The target is the bacterial acetyltransferase Pat.

Target sequence: MNRNEIMSYKVTEHLRNQQAITIRAVSPDDKGLVIEALADLSADSIYRRFFTFKQNISPKGLKQVTEVDFHNAVALVAVLEKDGTEQLAGGGRYIRSGLSKAEEKAEVAFLVHDAFQGLGIGSIILKHLVAIARESGITEFEAEVLPSNEAMLKVFTRSGLPVVRRATRESIQVSIKLVKE

Starting minibinder sequence: MSEEERERLHRYMRKEFGITDEEFERLLREDPEFRELVKEVEKALRKRPEKAIFLIYLAILALQILSMAQ

Predicted structure:
């Protein structure tokens, strides 16, 4: 996929409860989604902290994580409609990794808002990240998962893709093959 | 929360934000807003690990949106 196709990515899926969910590329206009999600978590004051945090950070690594160019770094949001407005249910991203020597690997993360757990949203987000990554020449996802994040581990295990796990003292490292053979 | 769990969480945050140990410690020392963010994530982890991880995700998403709006 080229950058323009990824930047305009938008697909509607249906959850187990038949509710529609939209998986789409993140947009500069999504500030309201973040503010509303923070309000749902009783953490709405944290958004101003992100401004200060960004201004005080100069490391190259942070720039790589935050600059989504839809080539090296791809970010999707998962949104539900509630009372005529969008509500953030989750999201995910991958970053072409410098951690491995292979050019076709990417580090992946996807998260689901705790209020929307158990609806298959994580699996849907992963499916769309895999679809874009495959069309972009990526053959393997890598993830570093906190041991307490059992929901994410289940999504990988249930993906139907070849998965290898390795526990370390600090995290669970996951490798997921995206190619068929 | 044990010290081991706190250190594991802090290492996860450093990795997700793409910052060094030194930068993380500097921010904890010098940035009151960063300290409050870390405190909220630690509090969330004690009760609902998914909430803590989603707060970190929201921080990254916010930074991405701010970068795109430039």
């Amino acid at each position: 996929m080229n950058r323009n196709e990824i930047m305009s990515y938008k697909v509607t899926e249906h959850l187990r409860n038949q509710q529609a969910i939209t998986i789409r590329a993140v947009s500069p206009d999504d500030k309201g989604l973040v503010i509303e999600a923070l309000a749902d978590l009783s953490a709405d004051s944290i958004y101003r902290r992100f401004f200060t945090f960004k201004q005080n950070i100069s490391p190259k690594g942070l720039k790589q994580v935050t600059e989504v160019d839809f080539h090296n770094a791809v970010a999707l949001v998962a949104v539900l409609e509630k009372d005529g407005t969008e509500q953030l249910a989750g999201g995910g991203r991958y970053i072409r990794s410098g951690l491995s020597k292979a050019e076709e690997k990417a580090e992946v993360a996807f998260l689901v808002h705790d209020a929307f757990q158990g609806l298959g949203i994580g699996s849907i987000i992963l499916k769309h990240l895999v679809a874009i990554a495959r069309e972009s020449g990526i053959t393997e996802f890598e993830a570093e998962v906190l041991p307490s994040n059992e929901a994410m581990l289940k999504v990988f295990t249930r993906s139907g893709l070849p998965v290898v796990r390795r526990a370390t003292r600090e995290s669970i490292q996951v490798s997921i093959k995206l190619v068929k053979e | 929360m044990s010290e081991e769990e706190r250190e594991r969480l802090h290492r996860y945050m450093r990795k997700e934000f793409g910052i060094t140990d030194e930068e993380f410690e500097r921010l904890l020392r010098e940035d009151p807003e960063f300290r409050e963010l870390v405190k909220e994530v630690e509090k969330a982890l004690r009760k609902r690990p998914e909430k803590a991880i989603f707060l970190i995700y929201l921080a990254i998403l916010a930074l991405q949106i701010l970068s795109m709006a430039q």

None of these binders has been made or assayed, so every structure and binding effect is a prediction.

What happens when binder glutamate 7 changes to arginine and leucine 45 to tyrosine?

The mutant is far superior by the score and becomes the template, the design on which further replacements are made. Leu45 in helix 3 only grazes target Ser148, whereas Tyr45 hydrogen-bonds to it. Neither residue at position 7 holds a steady contact, so the tyrosine is the likelier cause, though it is not tried alone.

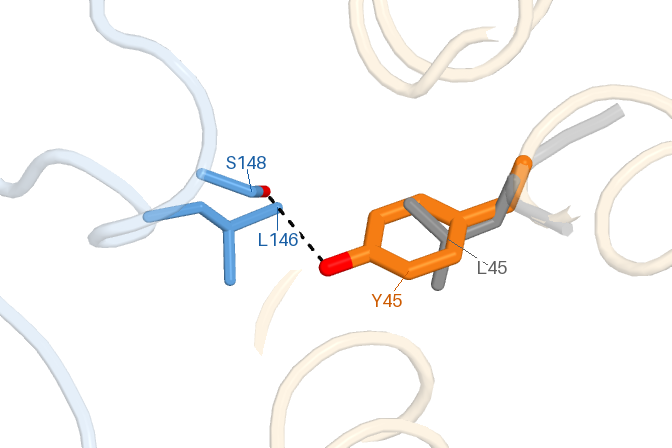
Leucine 45 to tyrosine, with the old side chain gray, the new one orange, and target Leu146 and Ser148 blue. Only one of the repeated predictions is pictured each time, with dashes for its possible hydrogen bonds; some don't hold up in repeat predictions, and the text doesn't count them.

How does the template respond to changing glycine 18 to arginine and glutamine 64 to aspartate?

The pair is predicted to be harmful and is dropped. Arg18 gives a binder loop a salt bridge to target Glu107 but sits near the like-charged target Arg93. In helix 4, the shorter Asp64 still touches target Val68 but loses glutamine's contact with Thr66 and its hydrogen bond to the Val65 backbone. Either replacement could be responsible.

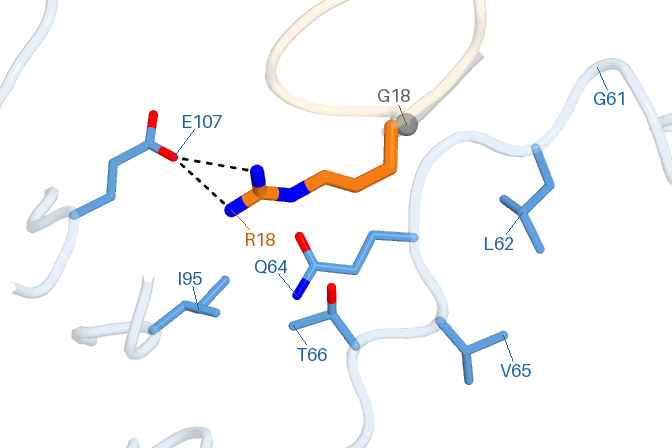
Glycine 18 to arginine, beside target Gly61, Leu62, Val65 and Glu107.

What about changing binder phenylalanine 17 to glutamine, glutamate 23 to tyrosine and leucine 27 to phenylalanine?

This mutant is far inferior by the score, so the template stays. Phe17 rests against target Phe50, which the polar Gln17 hardly reaches, and Tyr23 loses glutamate's hydrogen bond to the target Ser58 backbone. Phe27 adds contact with target Phe53, apparently too little to compensate.

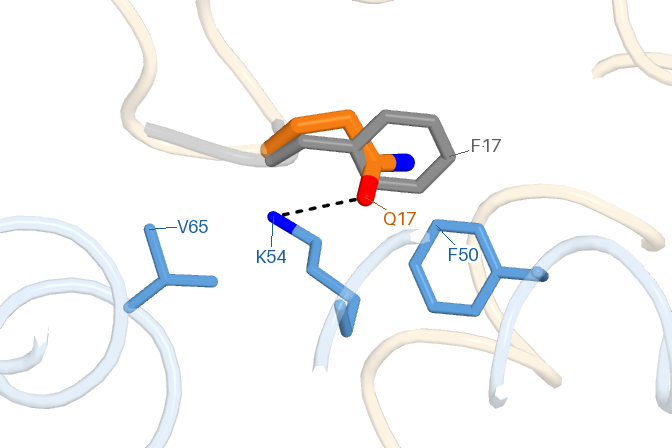
Phenylalanine 17 to glutamine, with target Phe50, Lys54 and Val65.

What follows from changing binder isoleucine 19 to leucine and isoleucine 53 to leucine?

Together they are predicted to be helpful, giving a new template. Loop residue 19 keeps its contact with target Ile57, while residue 53 in helix 4 stays against target Leu146 and Asn149 but leaves Leu111. Elsewhere, binder Leu37 gains target Phe50 and binder Tyr45 gains target Leu146. Moving the side-chain branches may let neighbors settle, but the contacts offer no clear explanation.

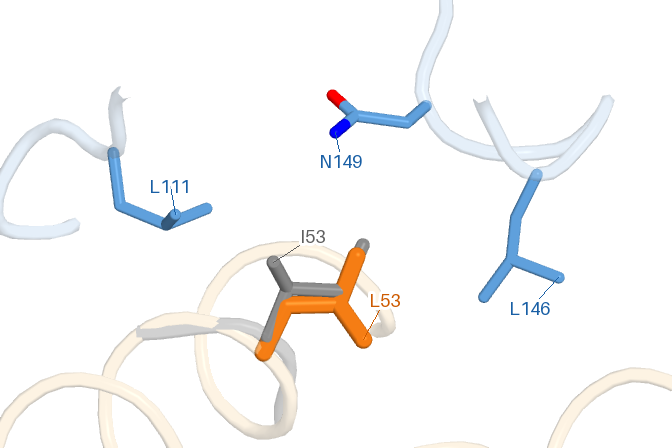
Isoleucine 53 to leucine, near target Leu111, Leu146 and Asn149.

How does the binder fare on changing glutamate 33 to aspartate and glutamate 50 to glutamine?

The replacements are predicted to be harmless but bring no gain, and neither is kept. Asp33 preserves the salt bridge to target Arg49 and adds contact with Thr52. Gln50 hydrogen-bonds to target Gln117 and Asn149, which Glu50 only brushes. Such bonds may merely replace those made with water.

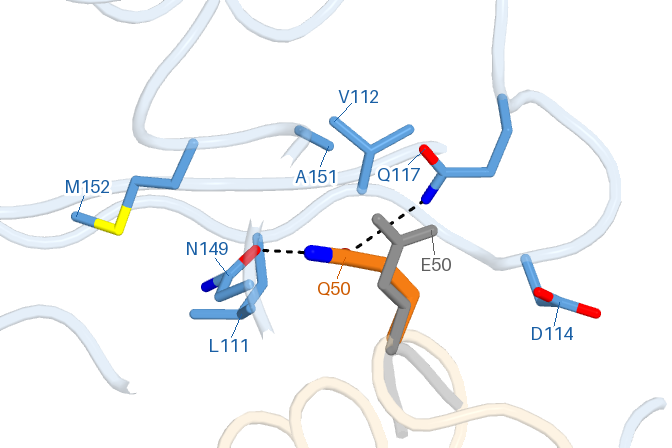
Glutamate 50 to glutamine, with target Gln117, Asn149 and Ala151.

What if binder leucine 55 changes to phenylalanine and isoleucine 65 to threonine?

The result is inferior to the template by the score and is set aside. Leu55 fits against target Leu41, Ala43 and Ile46, while the bulkier Phe55 meets Leu38 instead. Thr65 gains a hydrogen bond to target Tyr47 but gives up isoleucine's contacts with Val26, Pro28 and Lys31. Both replacements seem to erode the nonpolar packing of helix 4.

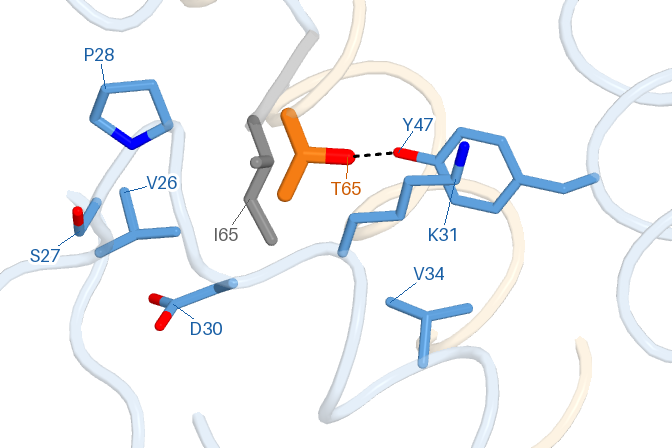
Isoleucine 65 to threonine, among target Val26, Pro28, Asp30, Lys31 and Tyr47.

What comes of changing binder glutamate 16 to tryptophan and leucine 61 to asparagine?

The combination is predicted to be very harmful, and the template stands. Trp16 lies against target Arg93 and Ala109 but cannot form glutamate's salt bridge to that arginine. Leu61 nestles against target Val34 and Val77, which Asn61 scarcely touches. A polar amide probably suits these valines poorly.

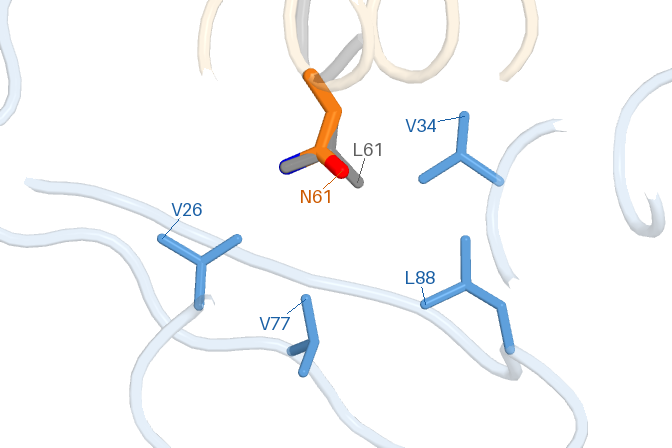
Leucine 61 to asparagine, facing target Val26, Val34, Val77 and Leu88.

How about changing binder glutamate 4 to tyrosine, lysine 51 to arginine and leucine 61 to lysine?

By the score this mutant is inferior, and it is not adopted. Residue 4 only skims target Arg169 in either form, and Arg51 keeps lysine's contacts with target Leu41 and Asp114. Lys61 retains target Val34 but loses Val77, so a charge in this nonpolar patch is a plausible cause.

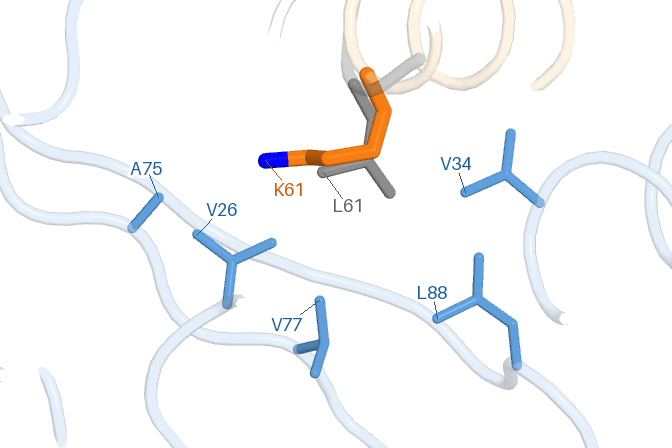
Leucine 61 to lysine, with target Val26, Val34 and Val77.

What is the effect of changing binder glutamate 16 to leucine and proline 49 to glutamate?

The mutant is about level with the template by the score and does not replace it. Leu16 gives up the salt bridge to target Arg93. At the start of helix 4, Glu49 turns proline's contact with target Ser148 into a hydrogen bond and also reaches Leu146. Loss and gain may cancel, or both may matter little.

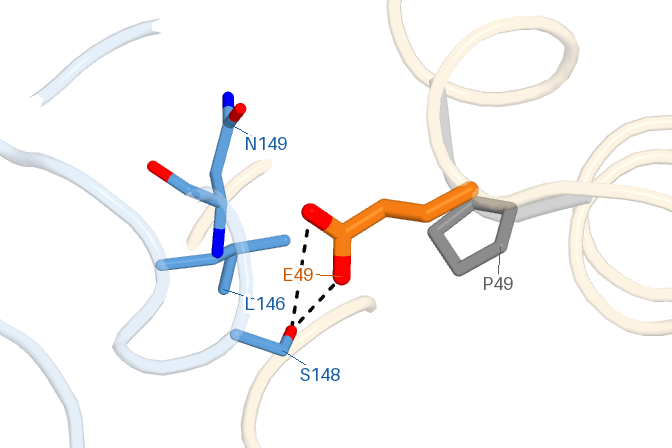
Proline 49 to glutamate, beside target Leu146, Ser148 and Asn149.

What happens if binder leucine 9 changes to arginine and glutamate 33 to methionine?

The pair is far inferior by the score and is discarded. Met33 still touches target Arg49 but cannot pair with its charge as glutamate does. Leu9 hardly meets the target and Arg9 has no stable contact, so any effect there is probably indirect, perhaps through the seating of helix 1.

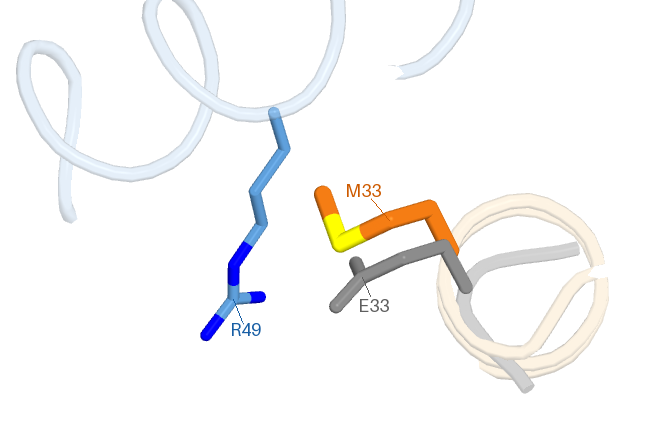
Glutamate 33 to methionine beside target Arg49, with the old binder overlaid on the new pose.

Where does changing binder arginine 11 to glutamate, tyrosine 12 to threonine and proline 49 to valine lead?

These replacements are predicted to be very harmful, and none is kept. Arg11 forms a salt bridge with target Glu144 and touches Glu170, whereas Glu11 holds neither, plausibly because like charges repel. The small Thr12 largely loses tyrosine's contact with target Leu146, and Val49 likewise slips from target Ser148.

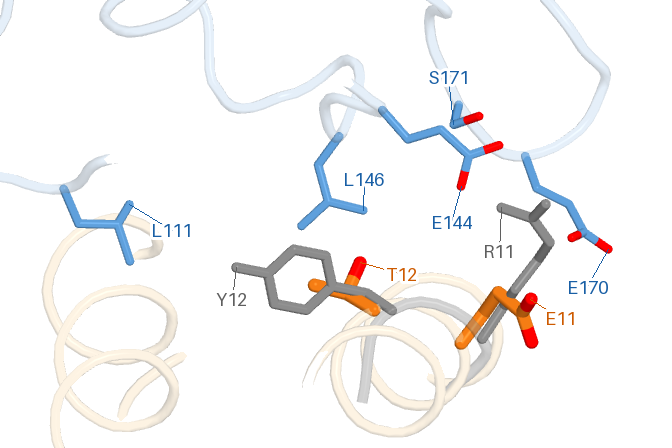
Arginine 11 to glutamate and tyrosine 12 to threonine, opposite target Glu144, Leu146 and Glu170.

What results from changing binder arginine 7 to glutamate, leucine 27 to serine and leucine 55 to isoleucine?

The mutant is superior by the score and takes over as the template. Arg7 lies near the like-charged target Arg169, and restoring the original glutamate creates a salt bridge there. Ser27 keeps target Phe53 but loses Asn56, while Ile55 preserves contact with target Leu41, Ala43 and Ile46. Charge matching is the simplest reading, though no replacement is isolated.

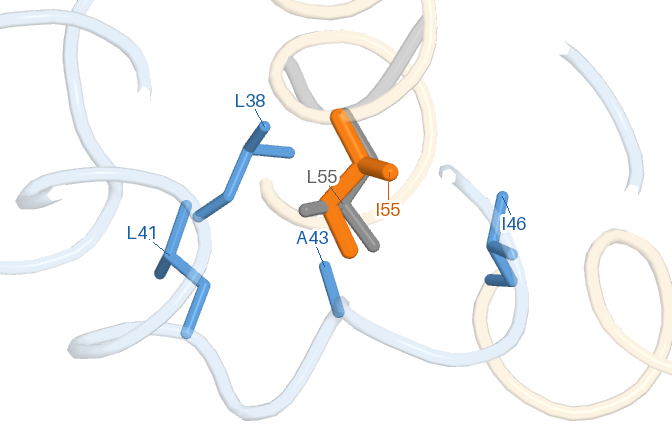
Leucine 55 to isoleucine, among target Leu38, Leu41, Ala43 and Ile46.

How does this template respond to changing glutamate 33 to tyrosine and phenylalanine 54 to threonine?

The pair is predicted to be harmful and is left behind. Phe54 in helix 4 fills a pocket lined by target Leu41, Leu88, Gly90, Leu111, Val112 and His113, of which Thr54 reaches only Leu111. Tyr33 lies against target Arg49 and Thr52 without the former salt bridge. Both losses may contribute.

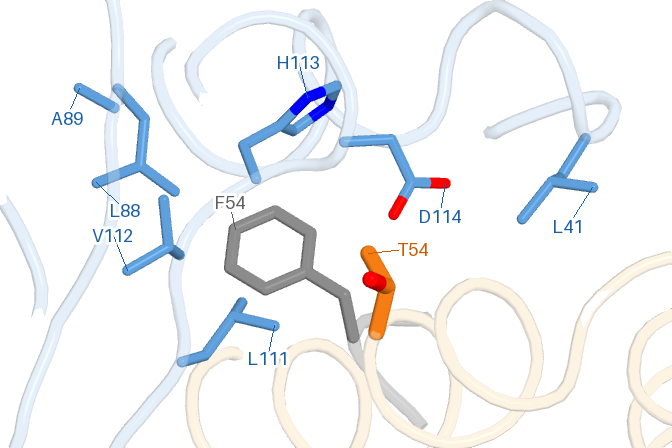
Phenylalanine 54 to threonine, surrounded by target Leu41, Leu88, Leu111, Val112 and His113.

What if binder serine 27 changes to tyrosine, phenylalanine 54 to arginine and leucine 61 to alanine?

By the score the mutant is far inferior, so the template is unchanged. Arg54 trades the pocket contacts for salt bridges to target Asp40 and Asp114 and a hydrogen bond to the Ala37 backbone. Tyr27 adds a hydrogen bond to the target Asn56 backbone, and the smaller Ala61 still touches target Val34. The new polar bonds apparently cannot make up for lost nonpolar bulk.

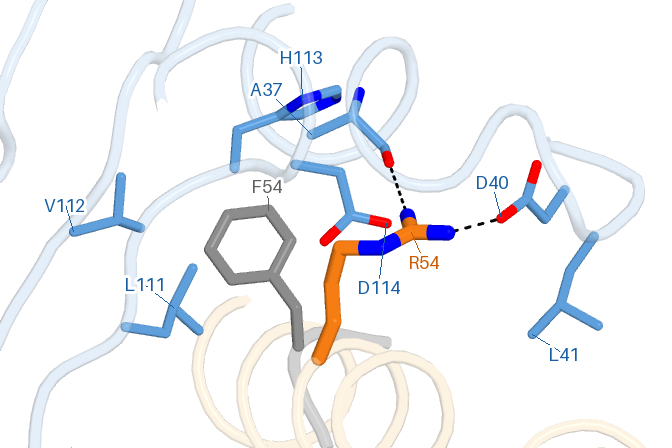
Phenylalanine 54 to arginine, near target Ala37, Asp40, Leu41 and Asp114.

What does changing binder glutamate 40 to tyrosine and phenylalanine 54 to threonine do?

It is predicted to be very harmful and is not carried forward. Thr54 touches target Leu41 and Leu111 and hydrogen-bonds to Asp114, but leaves much of the pocket. Tyr40 bonds to the target Ser42 backbone while losing glutamate's hydrogen bond to Ser45 and salt bridge to Arg49. The drop exceeds that of the earlier Thr54 mutant, suggesting that position 40 tolerates tyrosine less well than position 33.

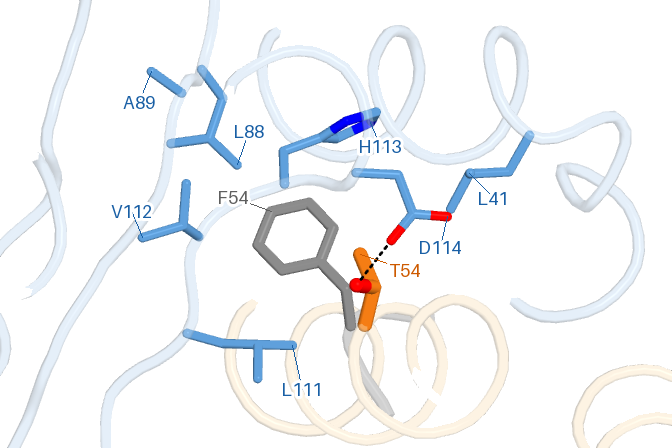
Phenylalanine 54 to threonine, with target Leu41, Leu111 and Asp114.

How does the binder fare on changing glutamate 4 to tyrosine and methionine 68 to leucine?

The pair is predicted to be harmless but no improvement, so the template remains. Tyr4 replaces a salt bridge to target Arg169 with a hydrogen bond and packing. Leu68 keeps target Val26, Pro28 and Phe70 and exchanges Ser27 for Val68. These look like even trades.

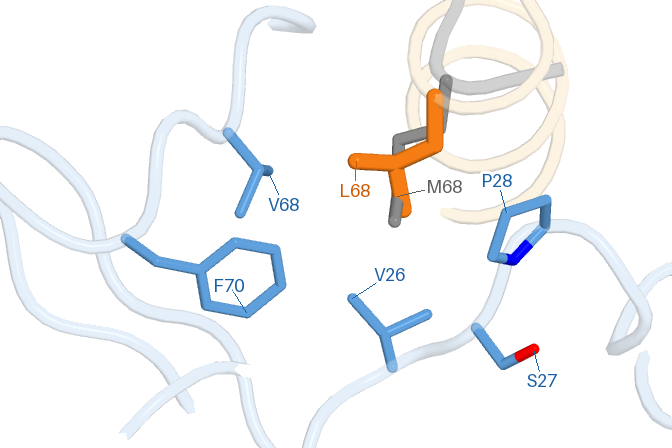
Methionine 68 to leucine, beside target Val26, Ser27, Pro28, Val68 and Phe70.

The best design overall is this last template, far superior to the start by the score and with a confidently predicted interface. It carries isoleucine 19 to leucine, leucine 27 to serine, leucine 45 to tyrosine, isoleucine 53 to leucine and leucine 55 to isoleucine, with position 7 back at glutamate.

Final sequence: MSEEERERLHRYMRKEFGLTDEEFERSLREDPEFRELVKEVEKAYRKRPEKALFIIYLAILALQILSMAQ

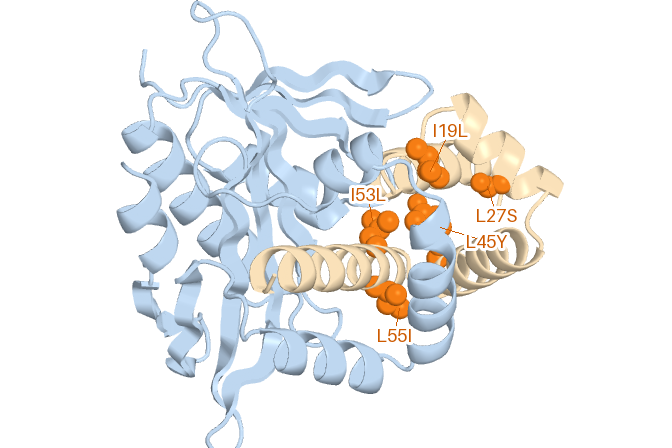
The final complex, with the target pale blue, the binder pale orange and the side chains that differ from the start as orange spheres.

Against Pat, the predictions favor a nonpolar face on binder helix 4: phenylalanine at 54 for the pocket around target Leu41 and Leu111, and aliphatic side chains at 53, 55, 61, 65 and 68. They also favor aromatic residues at binder 12 and 17, against target Leu146 and Phe50, leucine at binder 19, and a tyrosine at 45 that hydrogen-bonds to target Ser148. Around this core they prefer matched charges, with binder Arg11 facing target Glu144 and Glu170, binder Glu7 facing target Arg169, and acidic residues at binder 33 and 40 facing target Arg49.

Because the replacements come in groups, each preference is an inference. The predictions disfavor small, polar or charged residues at binder 54 and 61, bulky rings at 27 and 55, and giving up the charge pairs at 11, 33 and 40, even when new hydrogen bonds appear in return.